Student: The target is the ribosomal silencing factor RsfS from Bradymonadales.

Target sequence: MSNDTPLPSGSTPQTPSDGGNSDIYALNADEVDTETLARDIAGLTWDLKALNTKAIDLRGLVSYTDFVIVCTATSDRHVQAIAKHVQNSLSEAGYKPLGIEGVESGQWALIDFGDAILHIFNGSVRDEYDLERMWPDAPFLELEDGPDDLYGHFELQKL

Starting nanobody, numbered sequentially along the chain: QVQLQESGGGLVQAGDSLRLSCTTSGSTVRIYTMGWFRQAPGEEREFGASININDFTHYADSVKGRFTISRDNAKNTVYLQMNSLKAEDTAVYYCAASFSLYTLREERYQYWGQGTQVTVSS

This is the structural model for those sequences.
């Protein structure tokens, strides 16, 4: 950042309406399909060290979404941080959420992007709400870029 | 349509540092995930580093700790700072751009530069 200098005052030519940020969002939004959206959501969860991120492929099985992404956080603040990072990143790319629930409590957050839905579970809550079993015939989308240290069996702090 | 041009390659000694640059034109660099890939003689092209639109970075294990990717949006330029170079870093280095917000895979990058040669002599 240019030393956190605010925007130049409004007397600069061509500055206020150039809309560089809005152009960025429009270009990104036009080029992303739903599988890319799901992979991007998974990647954004890895940015903040979410554990055991999985993507359930519902294309052809239900009509209300194409993908459900689930991941595990290690604390209520970790749930909130992941949710904020995913929301901010996708909003800048032109994908505003249709609905957001559960972020403030930090136990189970849901962010509905329409074609993909993200669930962020605190610790052991994920085992209690085995969402993968709601669609036993749905395949997983292979997330080949998943960091090895974010997958496995973790001893998470209770309560 | 974005155009990418790499520069800064050359011949260096093992242990030296080198900084590669990738200048974009036709579009702004800030709307892309930018990546550096490399291809050694007789090898497949491999991921080196990436930086997304929020400046989150990712590195291949082989370069982590030695290479640093960065971006200067005002100059439409992406850099790869390569320190402690080894003979095994000898390769053609490619700059690439993707609409994806997170990708380490070359097939998800839509735009590519022509490459710049880096040769590390022992």

Tutor: The complexes are computer models, and every binding outcome is predicted from them rather than measured.

Student: In your opinion, does R105Y, in the binder's CDR3, push affinity up or down?

Tutor: Down, and a long way, according to the prediction. R105 rests against the target's D145, while the tyrosine variant has no reliable pose. A rigid ring may fit beside that acidic loop residue less easily than a flexible polar chain. The starting design remains the running best.

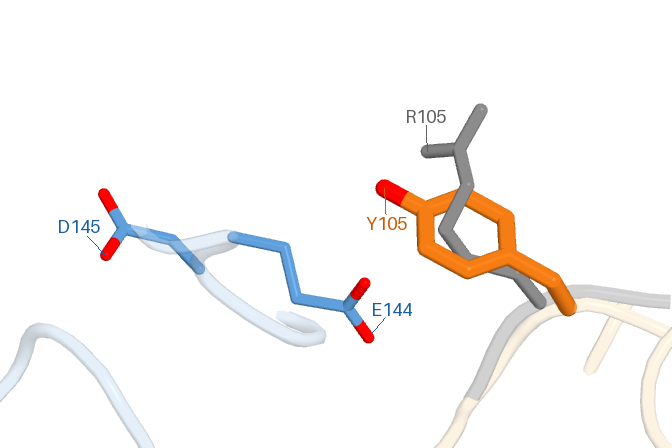
R105Y beside target residues E144 and D145, with the old side chain gray, the new one orange and the target's residues blue. The close-ups each come from a single predicted structure, whose polar contacts are dashed; the text goes by what most predictions agree on, which may be fewer bonds.

Student: Does Y102I, also in CDR3, reduce the binder's affinity?

Tutor: Yes, predicted affinity falls sharply. Y102 lies against G43 and W46 on a target helix, and its backbone hydrogen-bonds to the target's D40. With isoleucine, the binder cannot be placed with confidence. Glycine has no side chain, so G43 probably leaves a surface that a broad ring covers better than a short, branched group.

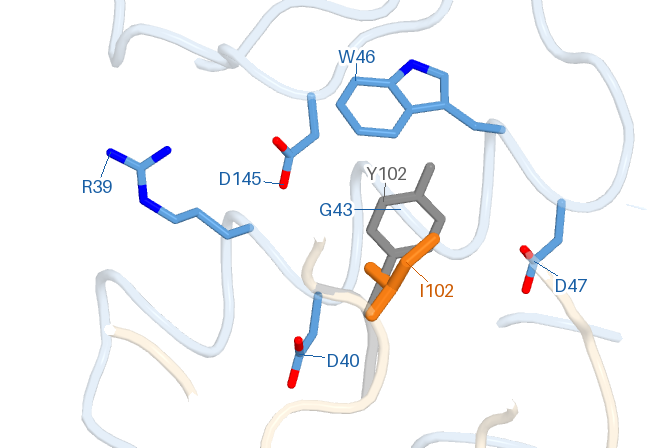
Y102I overlaid on the earlier pose, with target residues D40, G43 and W46.

Student: True or false: compared with the running best, R30I in CDR1 changes binding very little.

Tutor: False; modelled binding deteriorates badly. R30 hydrogen-bonds to the target's N21, which an isoleucine side chain cannot do. That loss may contribute, but the variant's pose is too uncertain to explain so large a drop.

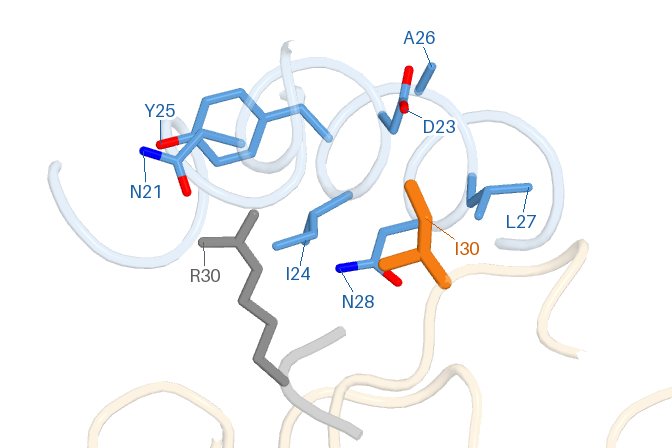
R30I overlaid on the earlier pose, with target residues N21, D23 and I24.

Student: Does L104R in CDR3 leave binding unchanged?

Tutor: No, predicted binding goes down. L104 sits against the target's D145 and hydrogen-bonds to it through the backbone. Arginine only grazes D145, despite their opposite charges. The pose also shifts: the binder's F99 gains contact with the target's I24, but its I31 and F56 part from the target's I24 and L48, respectively.

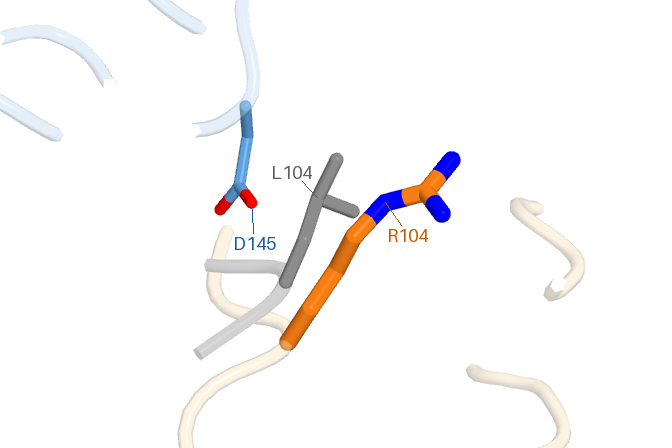
L104R beside target residue D145.

Student: Were the binder to carry R105Q, how would it fare relative to the running best?

Tutor: Likely on par, the prediction says. Glutamine keeps arginine's contact with the target's D145 and adds a hydrogen bond to it. Set beside the tyrosine trial, this suggests that a flexible polar chain suffices here, even without a charge. The mutation is not carried forward.

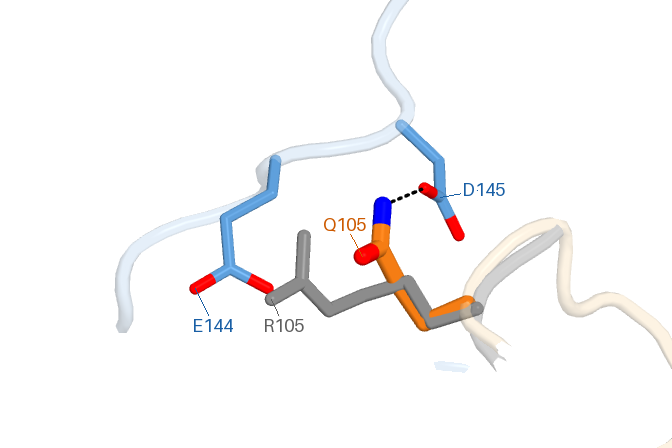
R105Q beside target residues E144 and D145.

Student: Is Y102N deleterious to binding?

Tutor: Yes, it is predicted to be severely deleterious, and no dependable pose emerges. Asparagine is polar, like tyrosine's hydroxyl, but is probably too small to replace the ring against the target's G43 and W46.

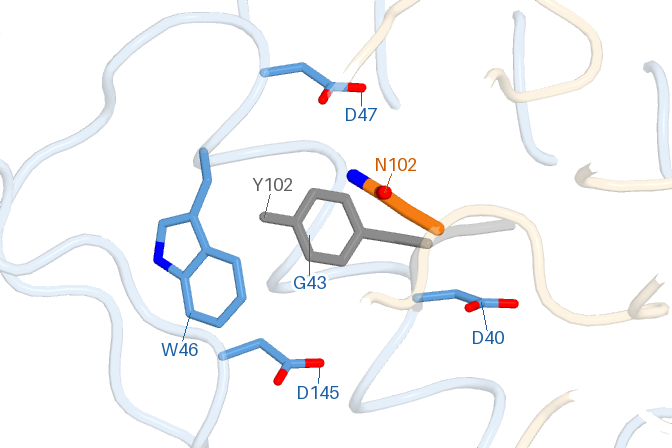
Y102N overlaid on the earlier pose, with target residues G43, W46 and D47.

Student: I'd welcome your opinion on whether L101Q, in CDR3, pushes affinity up or down.

Tutor: Steeply down, in the model. L101 nestles against the target's D40, L90 and A93, with a backbone hydrogen bond to D40. The glutamine variant finds no convincing placement. L90 and A93 are nonpolar, so an amide there would presumably shed water with little in return.

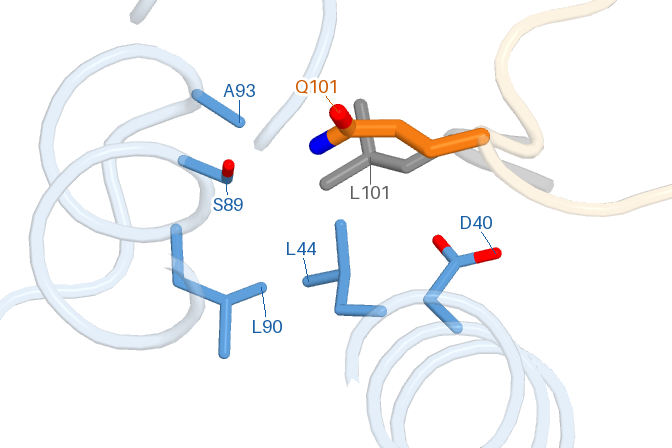
L101Q overlaid on the earlier pose, with target residues D40, L90 and A93.

Student: Does L101A reduce affinity for the target?

Tutor: Yes, it greatly reduces the computed affinity and leaves the pose unresolved. Alanine is nonpolar, but its methyl group probably cannot reach the target's L90 and A93 as leucine does. Size seems to matter along with hydrophobicity.

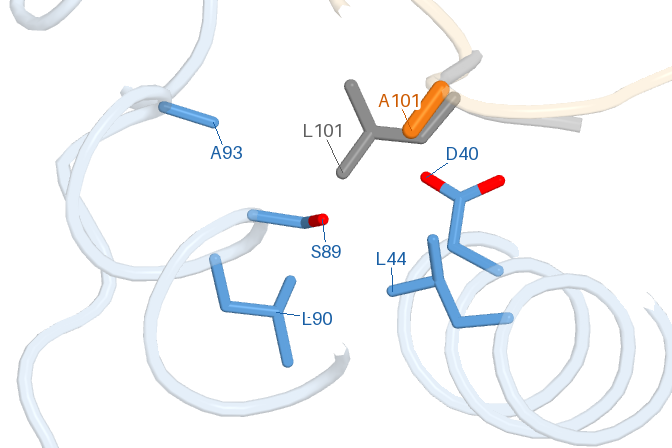
L101A overlaid on the earlier pose, with target residues L44, L90 and A93.

Student: True or false: Y102R changes binding very little.

Tutor: False; predicted binding is far weaker. Arginine might seem suited to the target's nearby D40 and D47, but no trustworthy complex results. In this design, charge apparently cannot make up for losing tyrosine's fit against the target's G43 and W46.

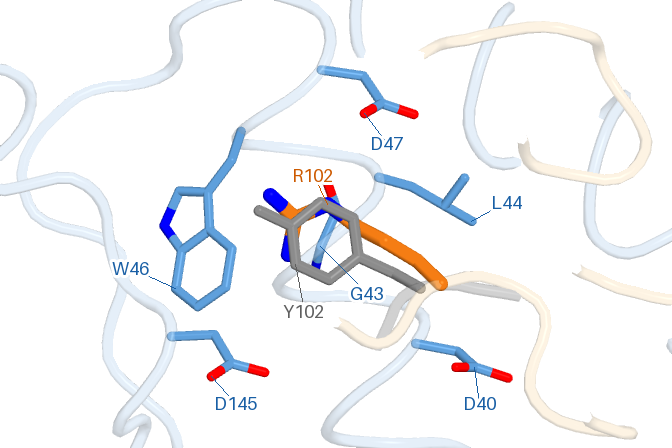
Y102R overlaid on the earlier pose, with target residues D40, G43, W46 and D47.

Student: Does S100H, in CDR3, leave binding unchanged?

Tutor: No, predicted binding goes up a great deal. Serine hydrogen-bonds to the target's D40, whereas histidine leans on the target's T36, and the pose shifts. The binder's Y32 now meets the target's I24, its N52 hydrogen-bonds to the target's D47, and its N54 touches the target's H85. The backbone bond from binder Y102 to target D40 is lost. The benefit may come from this wider reseating as much as from histidine itself. S100H joins the running best.

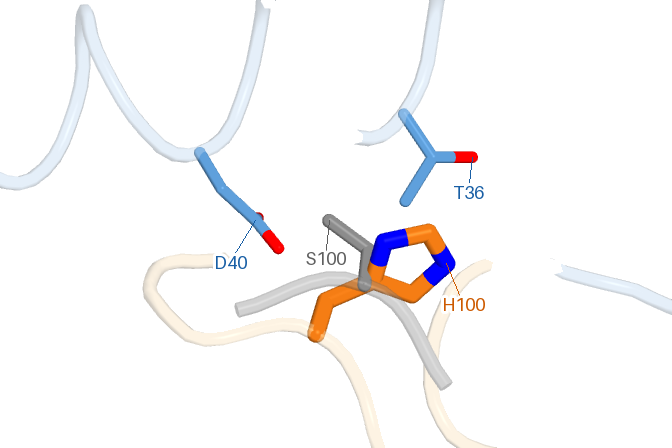
S100H beside target residues T36 and D40.

Student: Were this new running best to carry Y102L, how would it fare?

Tutor: Likely far worse, going by the model. Y102 now lies against the target's G43, W46 and D47, and with leucine the binder has no credible pose. As with isoleucine, hydrophobicity alone seems a poor substitute for a flat aromatic face.

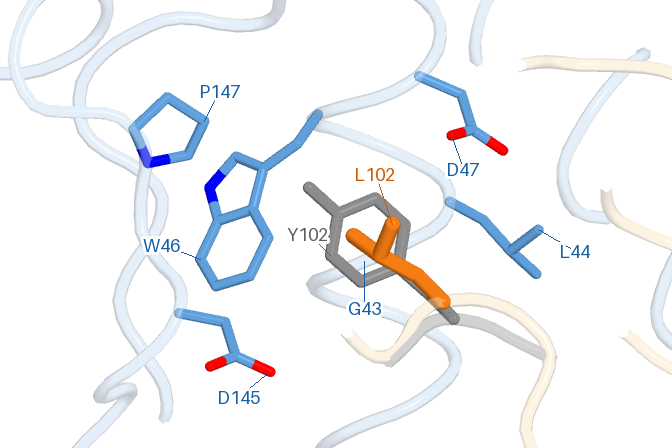
Y102L overlaid on the earlier pose, with target residues G43, W46 and D47.

Student: Is Y102R deleterious with S100H in place?

Tutor: Yes, still deleterious in the prediction, though less drastically. Arginine keeps contact with the target's G43 and W46 and forms a salt bridge with its D47. However, the binder's H58 loses its hydrogen bond and packing with D47, and its L101 loses touch with the target's L44. Arginine may be winning D47 at the expense of an existing partner.

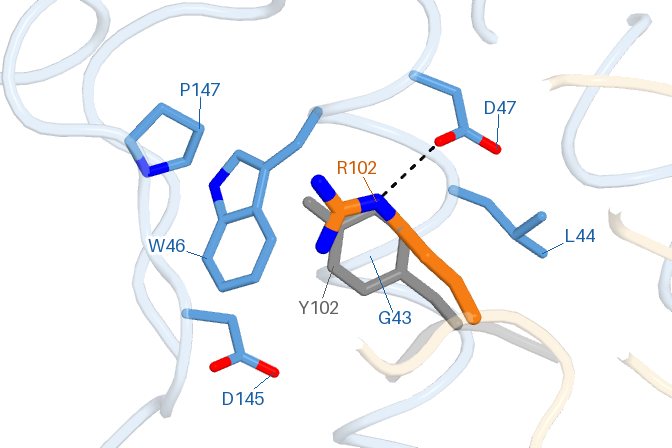
Y102R beside target residues G43, L44, W46 and D47.

Student: Which way do you think I31L, in CDR1, pushes affinity?

Tutor: Up, by the prediction. Isoleucine touches the target's S22 and I24, while leucine keeps only S22. The neighbouring binder residue Y32 gains a hydrogen bond to the target's N28, and the binder's H58 and Y102 stop packing against the target's D47. Moving the branch point away from the backbone may let CDR1 settle differently, but the contacts do not clearly explain the gain. The running best now carries I31L/S100H.

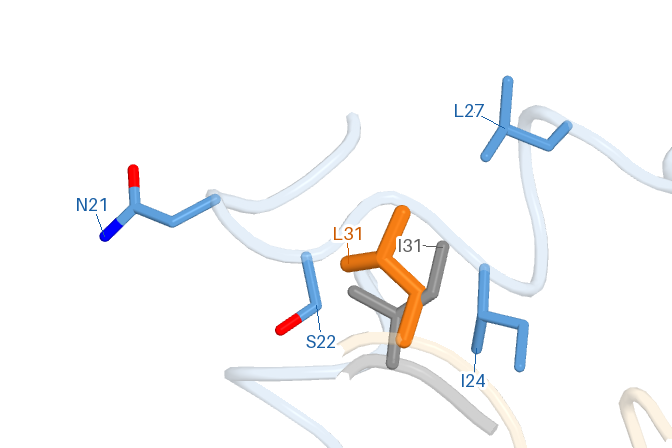
I31L beside target residues S22, I24 and L27.

Student: Does H100K reduce the binder's affinity?

Tutor: Yes, expected affinity drops heavily. Histidine rests on the target's T36, and the lysine variant has no well-defined pose, even with the target's acidic D40 nearby. Since both serine and histidine support a complex, lysine's length or full positive charge may be the difficulty. H100 stays.

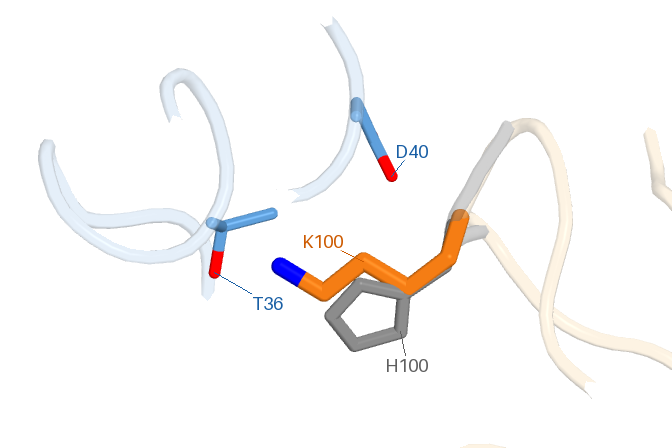
H100K overlaid on the earlier pose, with target residues T36 and D40.

Student: True or false: compared with the running best, Y102W makes very little difference to binding.

Tutor: False; predicted binding improves. Tryptophan retains tyrosine's contacts with the target's G43 and W46 and reaches its D145. It also hydrogen-bonds to the target's D47 and the backbone of G43, while its own backbone bonds to the target's D40. Elsewhere, binder L101 gains contact with target L90, and binder R105 forms a salt bridge with D145. The binder gives up N52's hydrogen bond to D47 and L104's backbone bond to D145. The larger ring plausibly covers the helix better while still offering a hydrogen-bond donor. Y102W is kept.

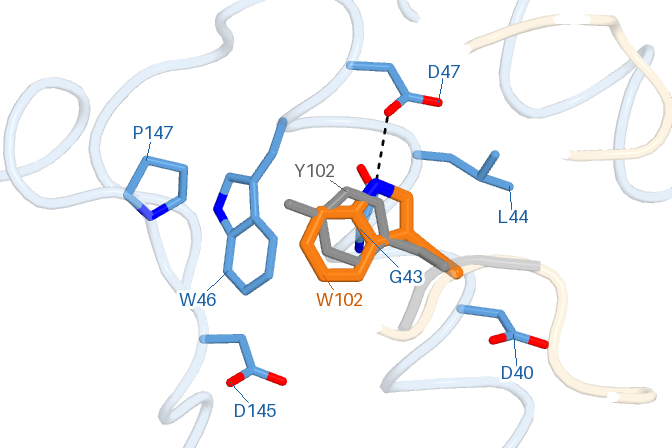
Y102W beside target residues D40, G43, W46, D47 and D145.

Student: Does L101R leave binding unchanged?

Tutor: No, modelled binding goes far down. L101 now fits against the target's Y25, D40, L90 and A93, keeping its backbone bond to D40. With arginine, the placement becomes unreliable. A long, charged chain probably suits this largely nonpolar patch poorly, so leucine stays.

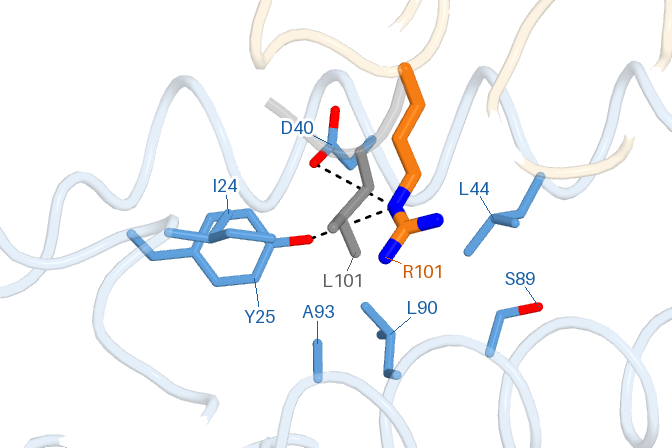
L101R beside target residues Y25, D40, L90 and A93.

Student: Which design is best overall?

Tutor: The one carrying I31L/S100H/Y102W. It is predicted to bind far better than the start, and its interface is modelled with confidence.

Its sequence is: QVQLQESGGGLVQAGDSLRLSCTTSGSTVRLYTMGWFRQAPGEEREFGASININDFTHYADSVKGRFTISRDNAKNTVYLQMNSLKAEDTAVYYCAASFHLWTLREERYQYWGQGTQVTVSS

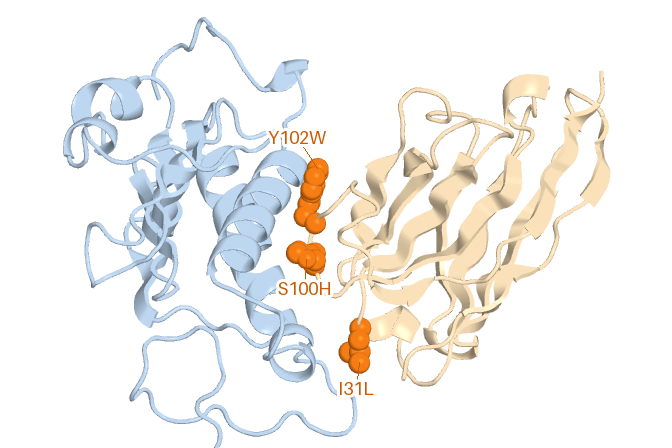
The whole final complex, with the target pale blue, the binder pale orange and the side chains that differ from the start as orange spheres.

Student: So what does this target want from a binder?

Tutor: The predictions favor a CDR3 shaped to the target's helices. At binder position 102, they prefer a large aromatic with a hydrogen-bond donor over the target's G43 and W46: tryptophan first, then tyrosine. Position 101 favors leucine against the target's L90 and A93, and position 100 favors histidine against its T36. Beside the target's acidic E144 and D145, binder position 105 accepts arginine or, in the starting design, glutamine. In CDR1, leucine is preferred to isoleucine at 31.

The binder's Y32, I53, N54, F56, H58, F99 and R108 complete the modelled interface, but no trial tests their preferences.

The predictions argue against aliphatic, small polar or positively charged replacements at 102, and against shrinking 101 or making it polar. They also disfavor lysine at 100 and, in the starting design, isoleucine at 30, arginine at 104 and tyrosine at 105. Although the site is rich in acidic residues, every newly introduced arginine or lysine lowers predicted binding, which suggests that fit matters more here than added positive charge.